Q: The target is a DUF3368 domain-containing protein from Candidatus Woesearchaeota archaeon: MAKVVVVNSSPIIAFGKIGRLEILSKLFSNIHISEQVYKEIIFKPNYAETIAVKKAVEEDNWVKVHKSREVTNLLGVGESSSLGLALKLKQPLIIDDKKAVFIANTLGIECHGTLYVILLALKKKIIMNKKEAIDVVNHLISNKLYLSSDVLSEFYAMLEKIKV

The starting nanobody, numbered sequentially like the target, is: QVQLVESGGGLVQAGASLRLSCAASGSGVNNRLSVMGWYRQAPGKQRELVAAIDSGGGDTNYADSVKGRFTISRDRAKNMVYLQMNSLKPEDTAVYYCNFLRRTDNDIYTSWGQGTQVTVSS

The predicted pose of the binder on its target:
């Protein structure tokens, strides 16, 4: 398992919104985000997810902010700079955007979605059982993380296969 | 570098079909870590993905608005990519652009065609 990952805004905001940012800190020794992603997150200064991520960057130092190129105009600023950072650091990318995932996979850049993080946390006993994993997914959805039916189906198929 | 030439656009009535072609040439066109695709831009709108295909032709990605109606394919020997557009609707009216992406060491190379107009009348 990689101890270091690049994360786009959607996954880190999603965990911040449900108060479960510790899942990321327990899984990975360091998380890297682009300056563009950080600016997106802190744009709304009084939200709980913003406060939690600022603390992780500025006080606790387990989230690292980097300058990064926007490597393509085919993706949003966050996605493009996250992809650029993953290329620069030669590290895996956590990202949910469907176009970004297709481009990354086809270009041989290791990438995974937010639900992969939950499956990994279950395997590592950070999430204790399948019921908790499902509850976390439901909380993410109720806090506006959009997940296509294909992504959800794959998650449940993989969840069923995990022995806990 | 990579040059892309589109063809096959035109004016058709709703419900008709068109087939767009994109001829790719130049250094790097055979790169195994590459993506080709079709994007479109209607007047006053942002450019959007229509369909993309990997270098081997096995994996594709489609916009939801065209799934089931459009099919992307490629002929790797001829360096051609095709977009078969069936059941055309007036909202498909746009300039269609062929696109090529490939990975370099630490960056992405991008090339665009000049575009071909597709107009669908009601």
């Amino acid at each position: 398992m990689a101890k270091v990952v690049v994360v786009n805004s959607s996954p880190i905001i999603a965990f911040g919104k449900i108060g479960r940012l510790e899942i990321l800190s327990k899984l990975f020794s360091n998380i890297h985000i682009s300056e563009q992603v950080y600016k997106e997150i802190i744009f709304k200064p009084n939200y709980a997810e913003t406060i939690a991520v600022k603390k992780a960057v500025e006080e606790d130092n387990w989230v690292k902010v980097h300058k990064s190129r926007e490597v393509t105009n085919l993706l949003g600023v966050g996605e493009s700079s996250s992809l650029g950072l993953a290329l620069k650091l030669k590290q895996p990318l956590i990202i949910d955007d469907k176009k970004a995932v297709f481009i990354a996979n086809t270009l041989g850049i290791e990438c995974h979605g937010t639900l992969y993080v939950i499956l990994l946390a279950l395997k590592k006993k950070i999430i204790m059982n399948k019921k908790e994993a499902i509850d976390v997914v439901n909380h993410l959805i109720s806090n506006k993380l959009y997940l296509s039916s294909d992504v959800l189906s794959e998650f449940y198929a993989m969840l069923e296969k995990i022995k806990v | 570098q990579v040059q892309l030439v589109e063809s096959g656009g035109g004016l058709v009535q709703a419900g008709a079909s068109l087939r767009l072609s994109c001829a790719a040439s130049g250094s790097g066109v055979n790169n195994r870590l590459s993506v080709m695709g079709w994007y479109r831009q209607a007047p006053g709108k942002q450019r959007e993905l229509v369909a993309a295909i990997d270098s081997g032709g096995g994996d594709t990605n489609y916009a939801d608005s065209v799934k089931g109606r459009f099919t992307i394919s490629r002929d790797r020997a001829k360096n051609m990519v095709y977009l078969q557009m069936n059941s055309l609707k007036p909202e498909d009216t746009a300039v269609y652009y062929c696109n090529f992406l490939r990975r370099t060491d630490n960056d992405i190379y991008t090339s665009w065609g000049q575009g071909t107009q597709v107009t669908v009348s009601s």

A: All structures and outcomes here come from comparing computed models of the interface, not from measurements.

Q: The first trial changes the binder's valine 35 to lysine, isoleucine 53 to valine and asparagine 106 to tyrosine. Val35 rests against target Phe102 and Thr106, Ile53 grazes that phenylalanine, and Asn106 hydrogen-bonds to target Lys90. What happens?

A: Predicted binding is greatly reduced. No reliable pose emerges, so contacts cannot explain the loss, though a charge beside Phe102 may be costly.

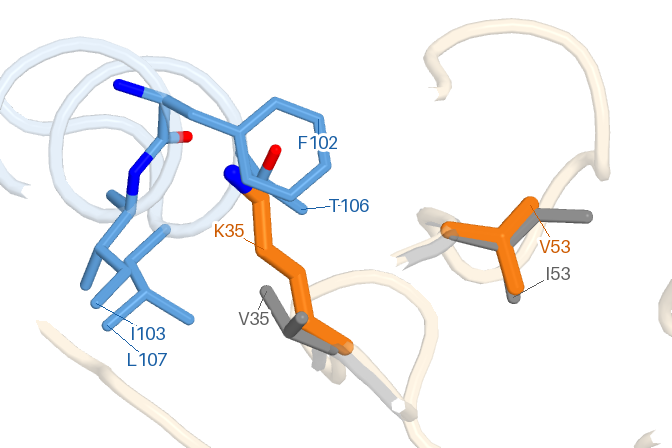
Valine 35 to lysine and isoleucine 53 to valine are overlaid on the earlier pose near target Phe102 and Thr106, with old side chains gray, new ones orange and target residues blue. Only one of the repeated predictions is pictured each time, with dashes for its possible hydrogen bonds; some don't hold up in repeat predictions, and the text doesn't count them.

Q: What about aspartate 105 to serine with isoleucine 108 to asparagine? In CDR3, Asp105 brushes target Lys90, while Ile108 nestles among target Val71, Leu83, Leu87 and Leu107.

A: The pair comes out far behind in the prediction. The binder docks differently, with Asn108 hydrogen-bonding to the backbone of target Cys111 and Ser105 skimming target Leu115 and Tyr116. A polar amide probably suits the original hydrophobic patch poorly.

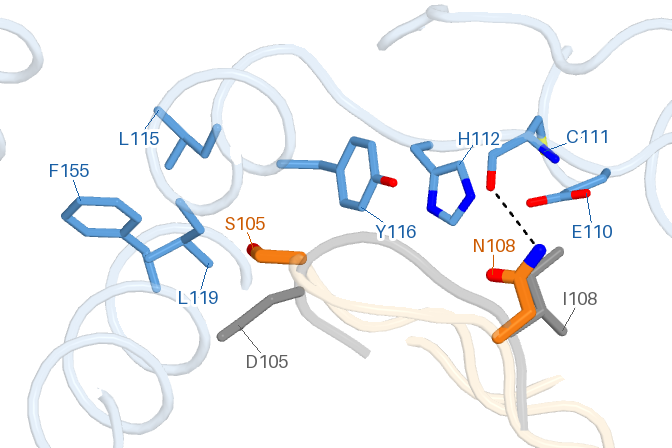
Isoleucine 108 to asparagine and aspartate 105 to serine appear near target Cys111, Leu115 and Tyr116, with the old binder overlaid on the new pose.

Q: And isoleucine 108 to leucine alone, in that same patch?

A: Predicted binding is essentially unchanged, so the baseline stays. Leu108 keeps target Val71, Leu87 and Leu107 and trades Leu83 for Thr72, suggesting that either hydrophobic shape fits.

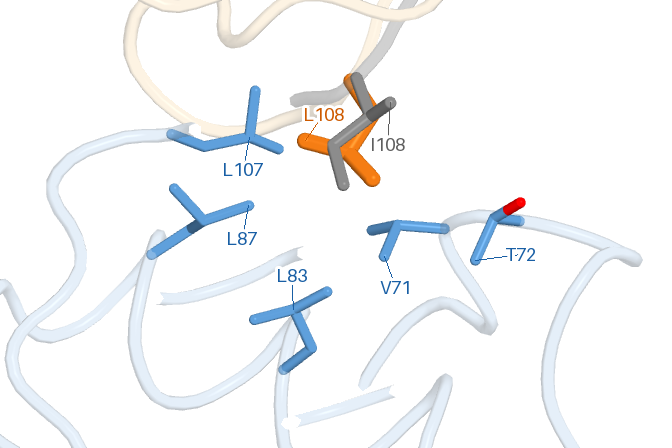
Isoleucine 108 to leucine is shown with target Val71, Thr72, Leu83, Leu87 and Leu107.

Q: Next come isoleucine 53 to proline, arginine 102 to tyrosine and aspartate 107 to serine. The first two lightly touch target Phe102 and Leu107, respectively, and Asp107 forms a salt bridge with target Arg69.

A: These are predicted to weaken binding sharply. The light touches persist, but Ser107 only grazes target Leu87, and binder Leu49 and Asp54 leave target Lys99 and Thr106. The lost bridge or a proline-distorted CDR2 could be responsible.

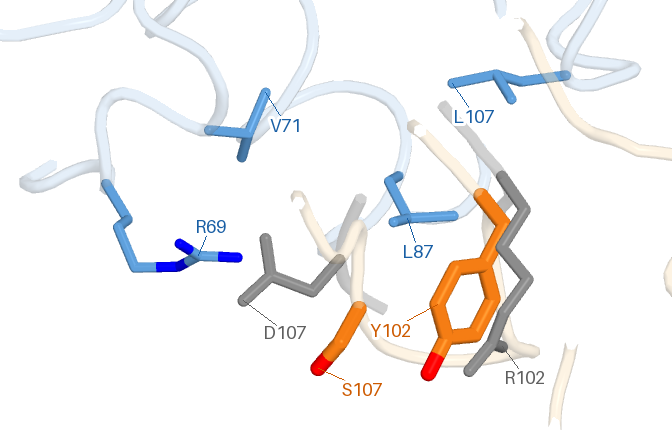
Aspartate 107 to serine and arginine 102 to tyrosine are shown with target Arg69, Leu87 and Leu107.

Q: How about leucine 33 to isoleucine, arginine 103 to methionine and isoleucine 108 to methionine? All three contact target Leu107. Arg103 also lies against target Leu87 and hydrogen-bonds to the backbone of Leu107 and Gly108.

A: The combination is predicted to be very harmful, and yields no dependable pose. Methionine cannot donate arginine's hydrogen bonds, a plausible cause that this trial does not isolate.

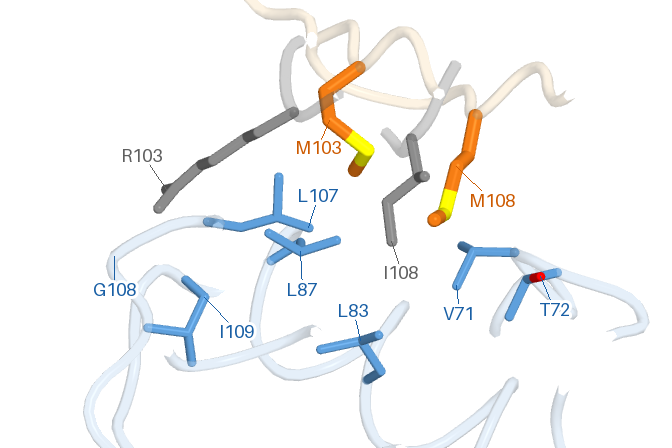
Arginine 103 to methionine and isoleucine 108 to methionine appear with target Val71, Leu87, Leu107 and Gly108.

Q: Does aspartate 107 to glutamate matter, given its salt bridge to target Arg69?

A: It is predicted to be harmless but no gain, and is not kept. Glu107 preserves the bridge, which apparently tolerates either length, although binder Asn106 loses its bond to target Lys90.

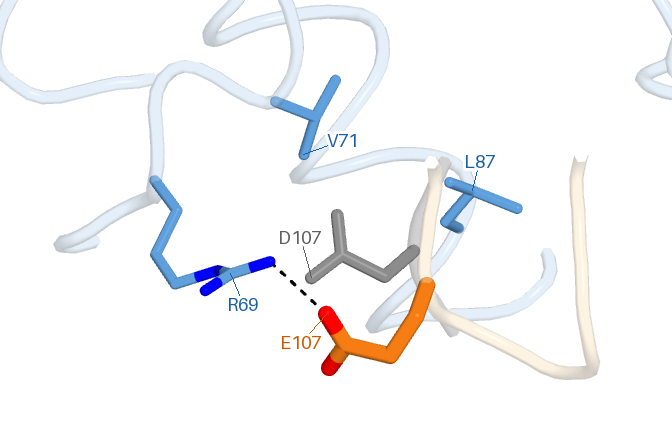
Aspartate 107 to glutamate is shown with target Arg69, Val71 and Leu87.

Q: Suppose aspartate 54 to asparagine accompanies isoleucine 108 to leucine. Asp54 in CDR2 leans on target Thr106, and Ile108 occupies the hydrophobic patch.

A: The prediction is about level, leaving the baseline in place. Asn54 still meets Thr106, and Leu108 sits as it does alone. The charge at 54 seems dispensable.

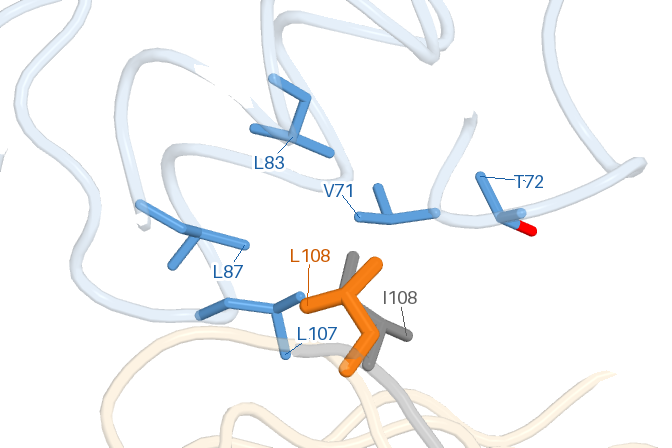
Isoleucine 108 to leucine appears among target Val71, Thr72, Leu83, Leu87 and Leu107.

Q: What of leucine 33 to isoleucine with asparagine 61 to serine? Leu33 in CDR1 touches target Leu107, and Asn61 in CDR2 touches target Phe102.

A: Predicted binding is reduced. Both replacements keep the same partners, so the contacts offer no explanation.

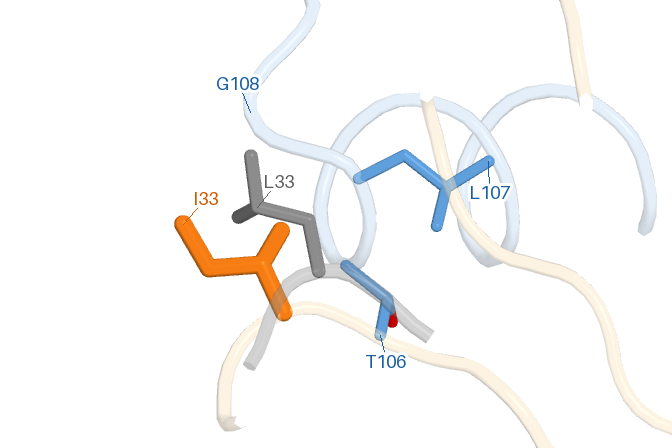
Leucine 33 to isoleucine is shown with target Thr106, Leu107 and Gly108.

Q: Another trial combines valine 35 to methionine, aspartate 54 to leucine and asparagine 106 to aspartate. Val35 meets target Phe102 and Thr106, Asp54 shares that threonine, and Asn106 bonds to target Lys90.

A: It comes out behind in the prediction. Met35 and Leu54 each contact both Phe102 and Thr106, while Asp106 merely skims target Leu87 and Lys88. Binder Leu101 shifts from target Leu74 to Leu107, and binder Leu49 leaves target Lys99. The added bulk may nudge the binder out of place.

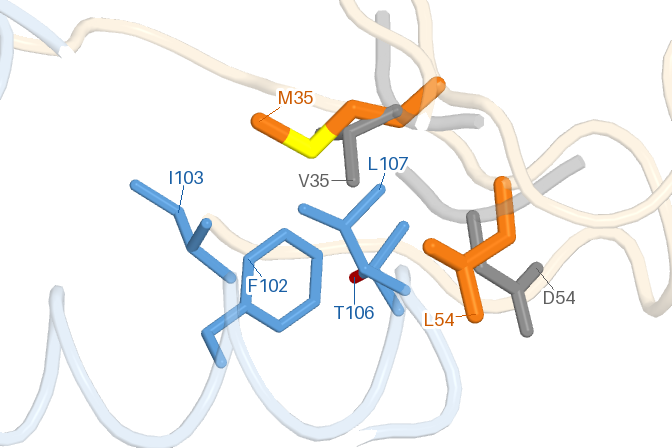
Valine 35 to methionine and aspartate 54 to leucine appear with target Phe102, Ile103, Thr106 and Leu107.

Q: And serine 34 to methionine with arginine 103 to leucine? Ser34 brushes target Thr106 and Leu107, while Arg103 holds the target backbone at Leu107 and Gly108.

A: Predicted binding is much reduced, with no trustworthy pose to inspect. Both trials replacing Arg103 end this way, hinting that its hydrogen bonds matter, though neither changes it alone.

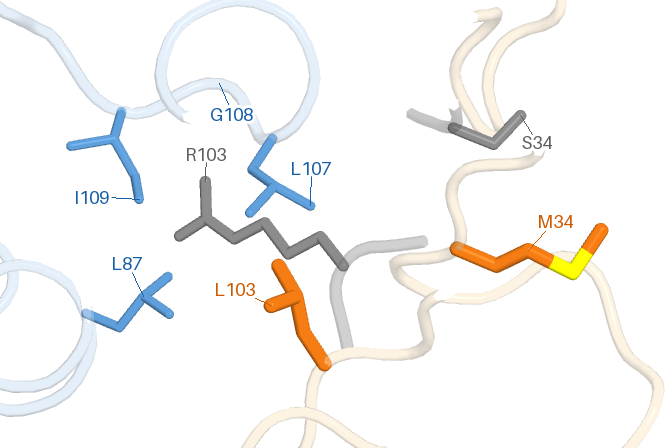
Arginine 103 to leucine and serine 34 to methionine are shown with target Leu87, Leu107 and Gly108.

Q: What does threonine 110 to glutamate do? Thr110, in CDR3, scarcely reaches target Thr72.

A: It is predicted to strengthen binding and becomes the baseline. Glu110 lies against Thr72 and hydrogen-bonds to it and to the backbone of target Asn73. Binder Leu101 also gains Thr72, and the backbone of binder Ile108 bonds to target Arg69. The longer side chain probably brings hydrogen-bond acceptors within reach of this target loop.

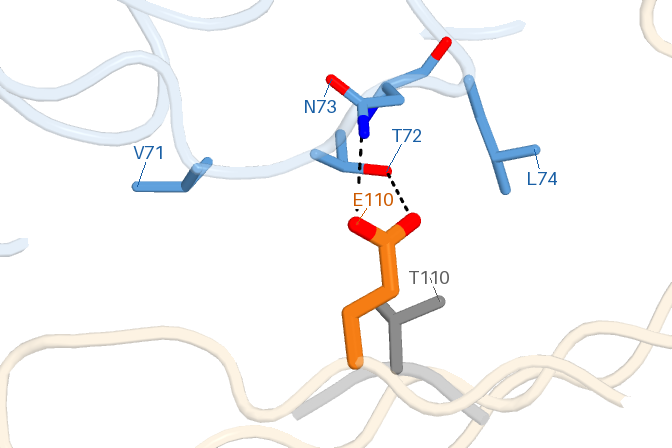
Threonine 110 to glutamate is shown with target Val71, Thr72, Asn73 and Leu74.

Q: From there, what about aspartate 59 to arginine with isoleucine 108 to leucine? Asp59 touches target Phe102, and Ile108 contacts target Val71, Leu87 and Leu107.

A: The pair comes out ahead in the prediction, and both carry forward. Arg59 keeps Phe102 and adds a hydrogen bond to target Thr106, while Leu108 retains the same partners. Binder Leu101 loses target Ile103, and binder Asn106 loses target Lys90. Arginine is the likelier contributor, since the leucine is neutral in earlier trials.

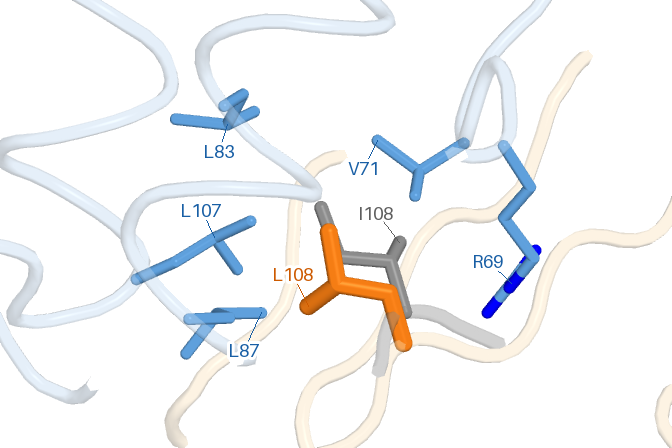
Isoleucine 108 to leucine appears with target Arg69, Val71, Leu83, Leu87 and Leu107.

Q: Then arginine 59 to glutamate, where the arginine meets target Phe102 and Thr106?

A: That mutation is predicted to be harmful. Glu59 only grazes Phe102 and lacks the Thr106 bond, although binder Asn106 regains target Lys90. Arginine's long chain and flat, hydrogen-donating tip seem to suit this helix better than an acid.

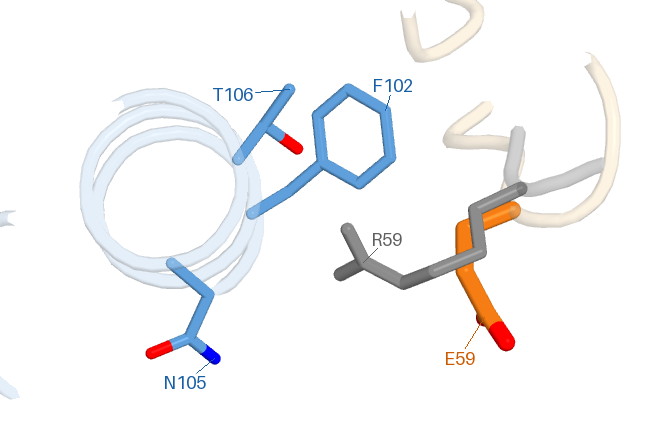
Arginine 59 to glutamate is shown with target Phe102, Asn105 and Thr106.

Q: Consider isoleucine 53 to methionine, asparagine 106 to aspartate and aspartate 107 to glutamate. Ile53 skims target Phe102, Asn106 now just brushes target Leu87 and Lys90, and Asp107 pairs with target Arg69.

A: Predicted binding is improved, and all three join the baseline. Asp106 forms a salt bridge with Lys90, Glu107 gives up Arg69 for a light touch on Leu87, and Met53 stays marginal. The new bridge may explain the gain, but it seems to depend on context, since Asp106 does not form it in the earlier combination.

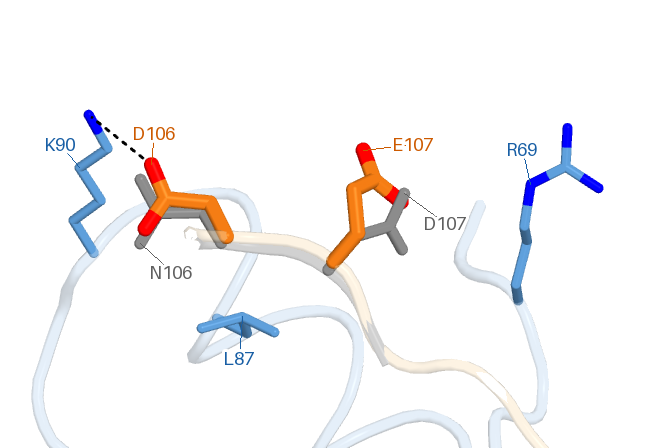
Asparagine 106 to aspartate and aspartate 107 to glutamate appear with target Arg69, Leu87 and Lys90.

Q: What if two acids swap, aspartate 106 to glutamate and glutamate 110 to aspartate? Asp106 pairs with target Lys90, and Glu110 bonds to target Thr72 and Asn73.

A: The swap falls far behind in the prediction. Glu106 touches Lys90 without a salt bridge, Asp110 hardly reaches the loop, and binder Tyr39 loses its hydrogen bond to Asn73. With the charges preserved, length appears to matter at one or both sites.

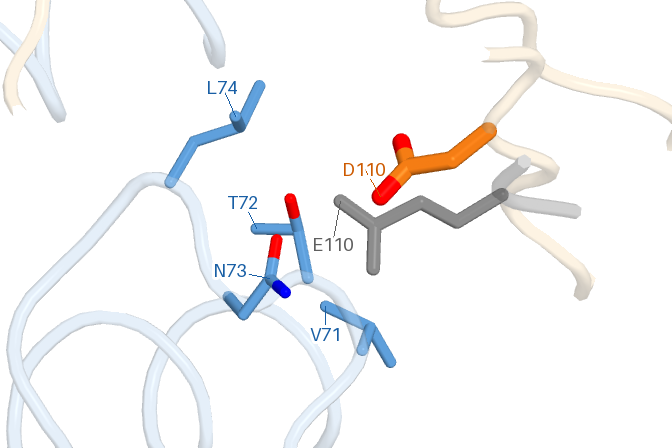
Glutamate 110 to aspartate is shown with target Val71, Thr72, Asn73 and Leu74.

Q: And glutamate 110 to valine alone, starting from those same bonds to target Thr72 and Asn73?

A: It is predicted to weaken binding severely. No convincing pose remains, but valine's short, nonpolar side chain cannot make those bonds, which likely accounts for the loss.

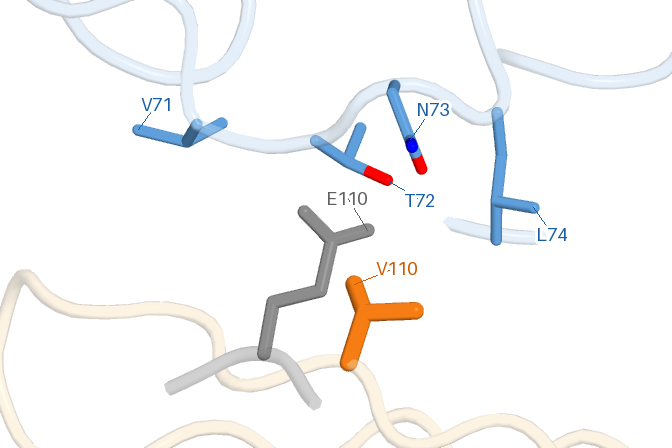
Glutamate 110 to valine appears with target Val71, Thr72, Asn73 and Leu74.

Q: How do alanine 52 to tyrosine and leucine 108 to arginine fare? Ala52 sits against target Phe102, and Leu108 against target Val71, Leu87 and Leu107.

A: Together they are predicted to be very harmful. Tyr52 reaches target Lys99 as well as Phe102, but Arg108 finds no stable partner, and binder Tyr39 loses its bond to target Asn73. The hydrophobic patch probably disfavors a charge, though tyrosine's bulk may contribute.

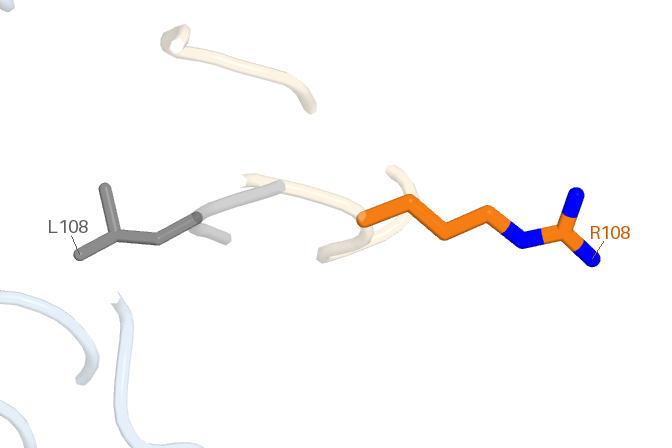
Leucine 108 to arginine is shown with the old binder overlaid on the new pose and no target residue near enough to draw.

Q: What about alanine 52 to methionine, leucine 108 to methionine and glutamate 110 to aspartate? On the target, these positions contact Phe102, the hydrophobic patch, and Thr72 with Asn73, respectively.

A: Predicted binding is reduced. Met52 adds target Lys99, Met108 keeps the patch, and Asp110 bonds to Thr72, but both it and binder Tyr39 lose Asn73. The shorter acid is again a plausible cause, though not an isolated one.

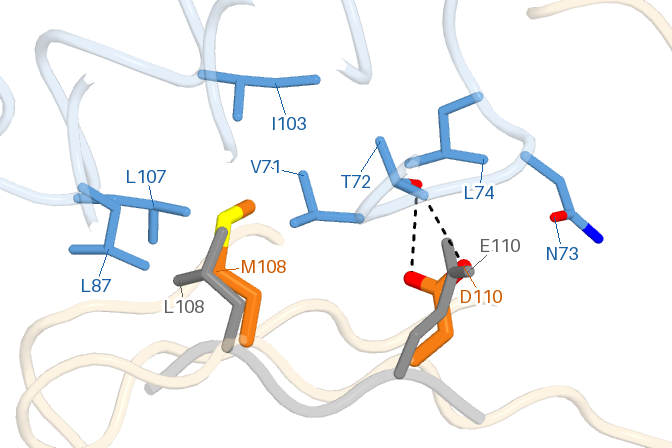
Leucine 108 to methionine and glutamate 110 to aspartate appear with target Val71, Thr72, Asn73, Leu87 and Leu107.

Q: Which design is best overall?

A: The baseline carrying Met53, Arg59, Asp106, Glu107, Leu108 and Glu110 comes out far ahead of the start in the prediction, with a confidently modelled interface: QVQLVESGGGLVQAGASLRLSCAASGSGVNNRLSVMGWYRQAPGKQRELVAAMDSGGGRTNYADSVKGRFTISRDRAKNMVYLQMNSLKPEDTAVYYCNFLRRTDDELYESWGQGTQVTVSS

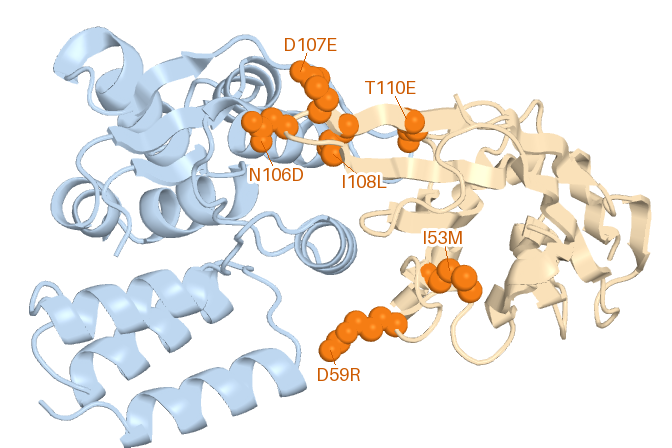
The whole final complex shows the target in pale blue and the binder in pale orange, with side chains that differ from the start as orange spheres.

Q: So what does this target want from a binder?

A: The predictions favor a CDR3 that combines hydrophobic packing with well-placed polar groups. Glutamate at 110 has the clearest support, reaching target Thr72 and Asn73. Leucine or isoleucine at 108 covers target Val71, Leu87 and Leu107. Arg103 bonds to the target backbone and Asp106 pairs with target Lys90, though evidence for these two comes only from combined mutations.

Around target Phe102, the favored design places binder Ala52, Asn61 and Arg59, with arginine preferred to glutamate even though its bond to target Thr106 is absent from the final model. Binder Val35 lies along the same helix, while framework Tyr39, Arg47 and Leu49 hold the target loop around Asn73 and Leu74.

The predictions argue against valine at 110 and glutamate at 59. More tentatively, they discourage a shorter acid at 110, a polar or charged residue at 108, replacing Arg103, and added bulk at 35 or 52.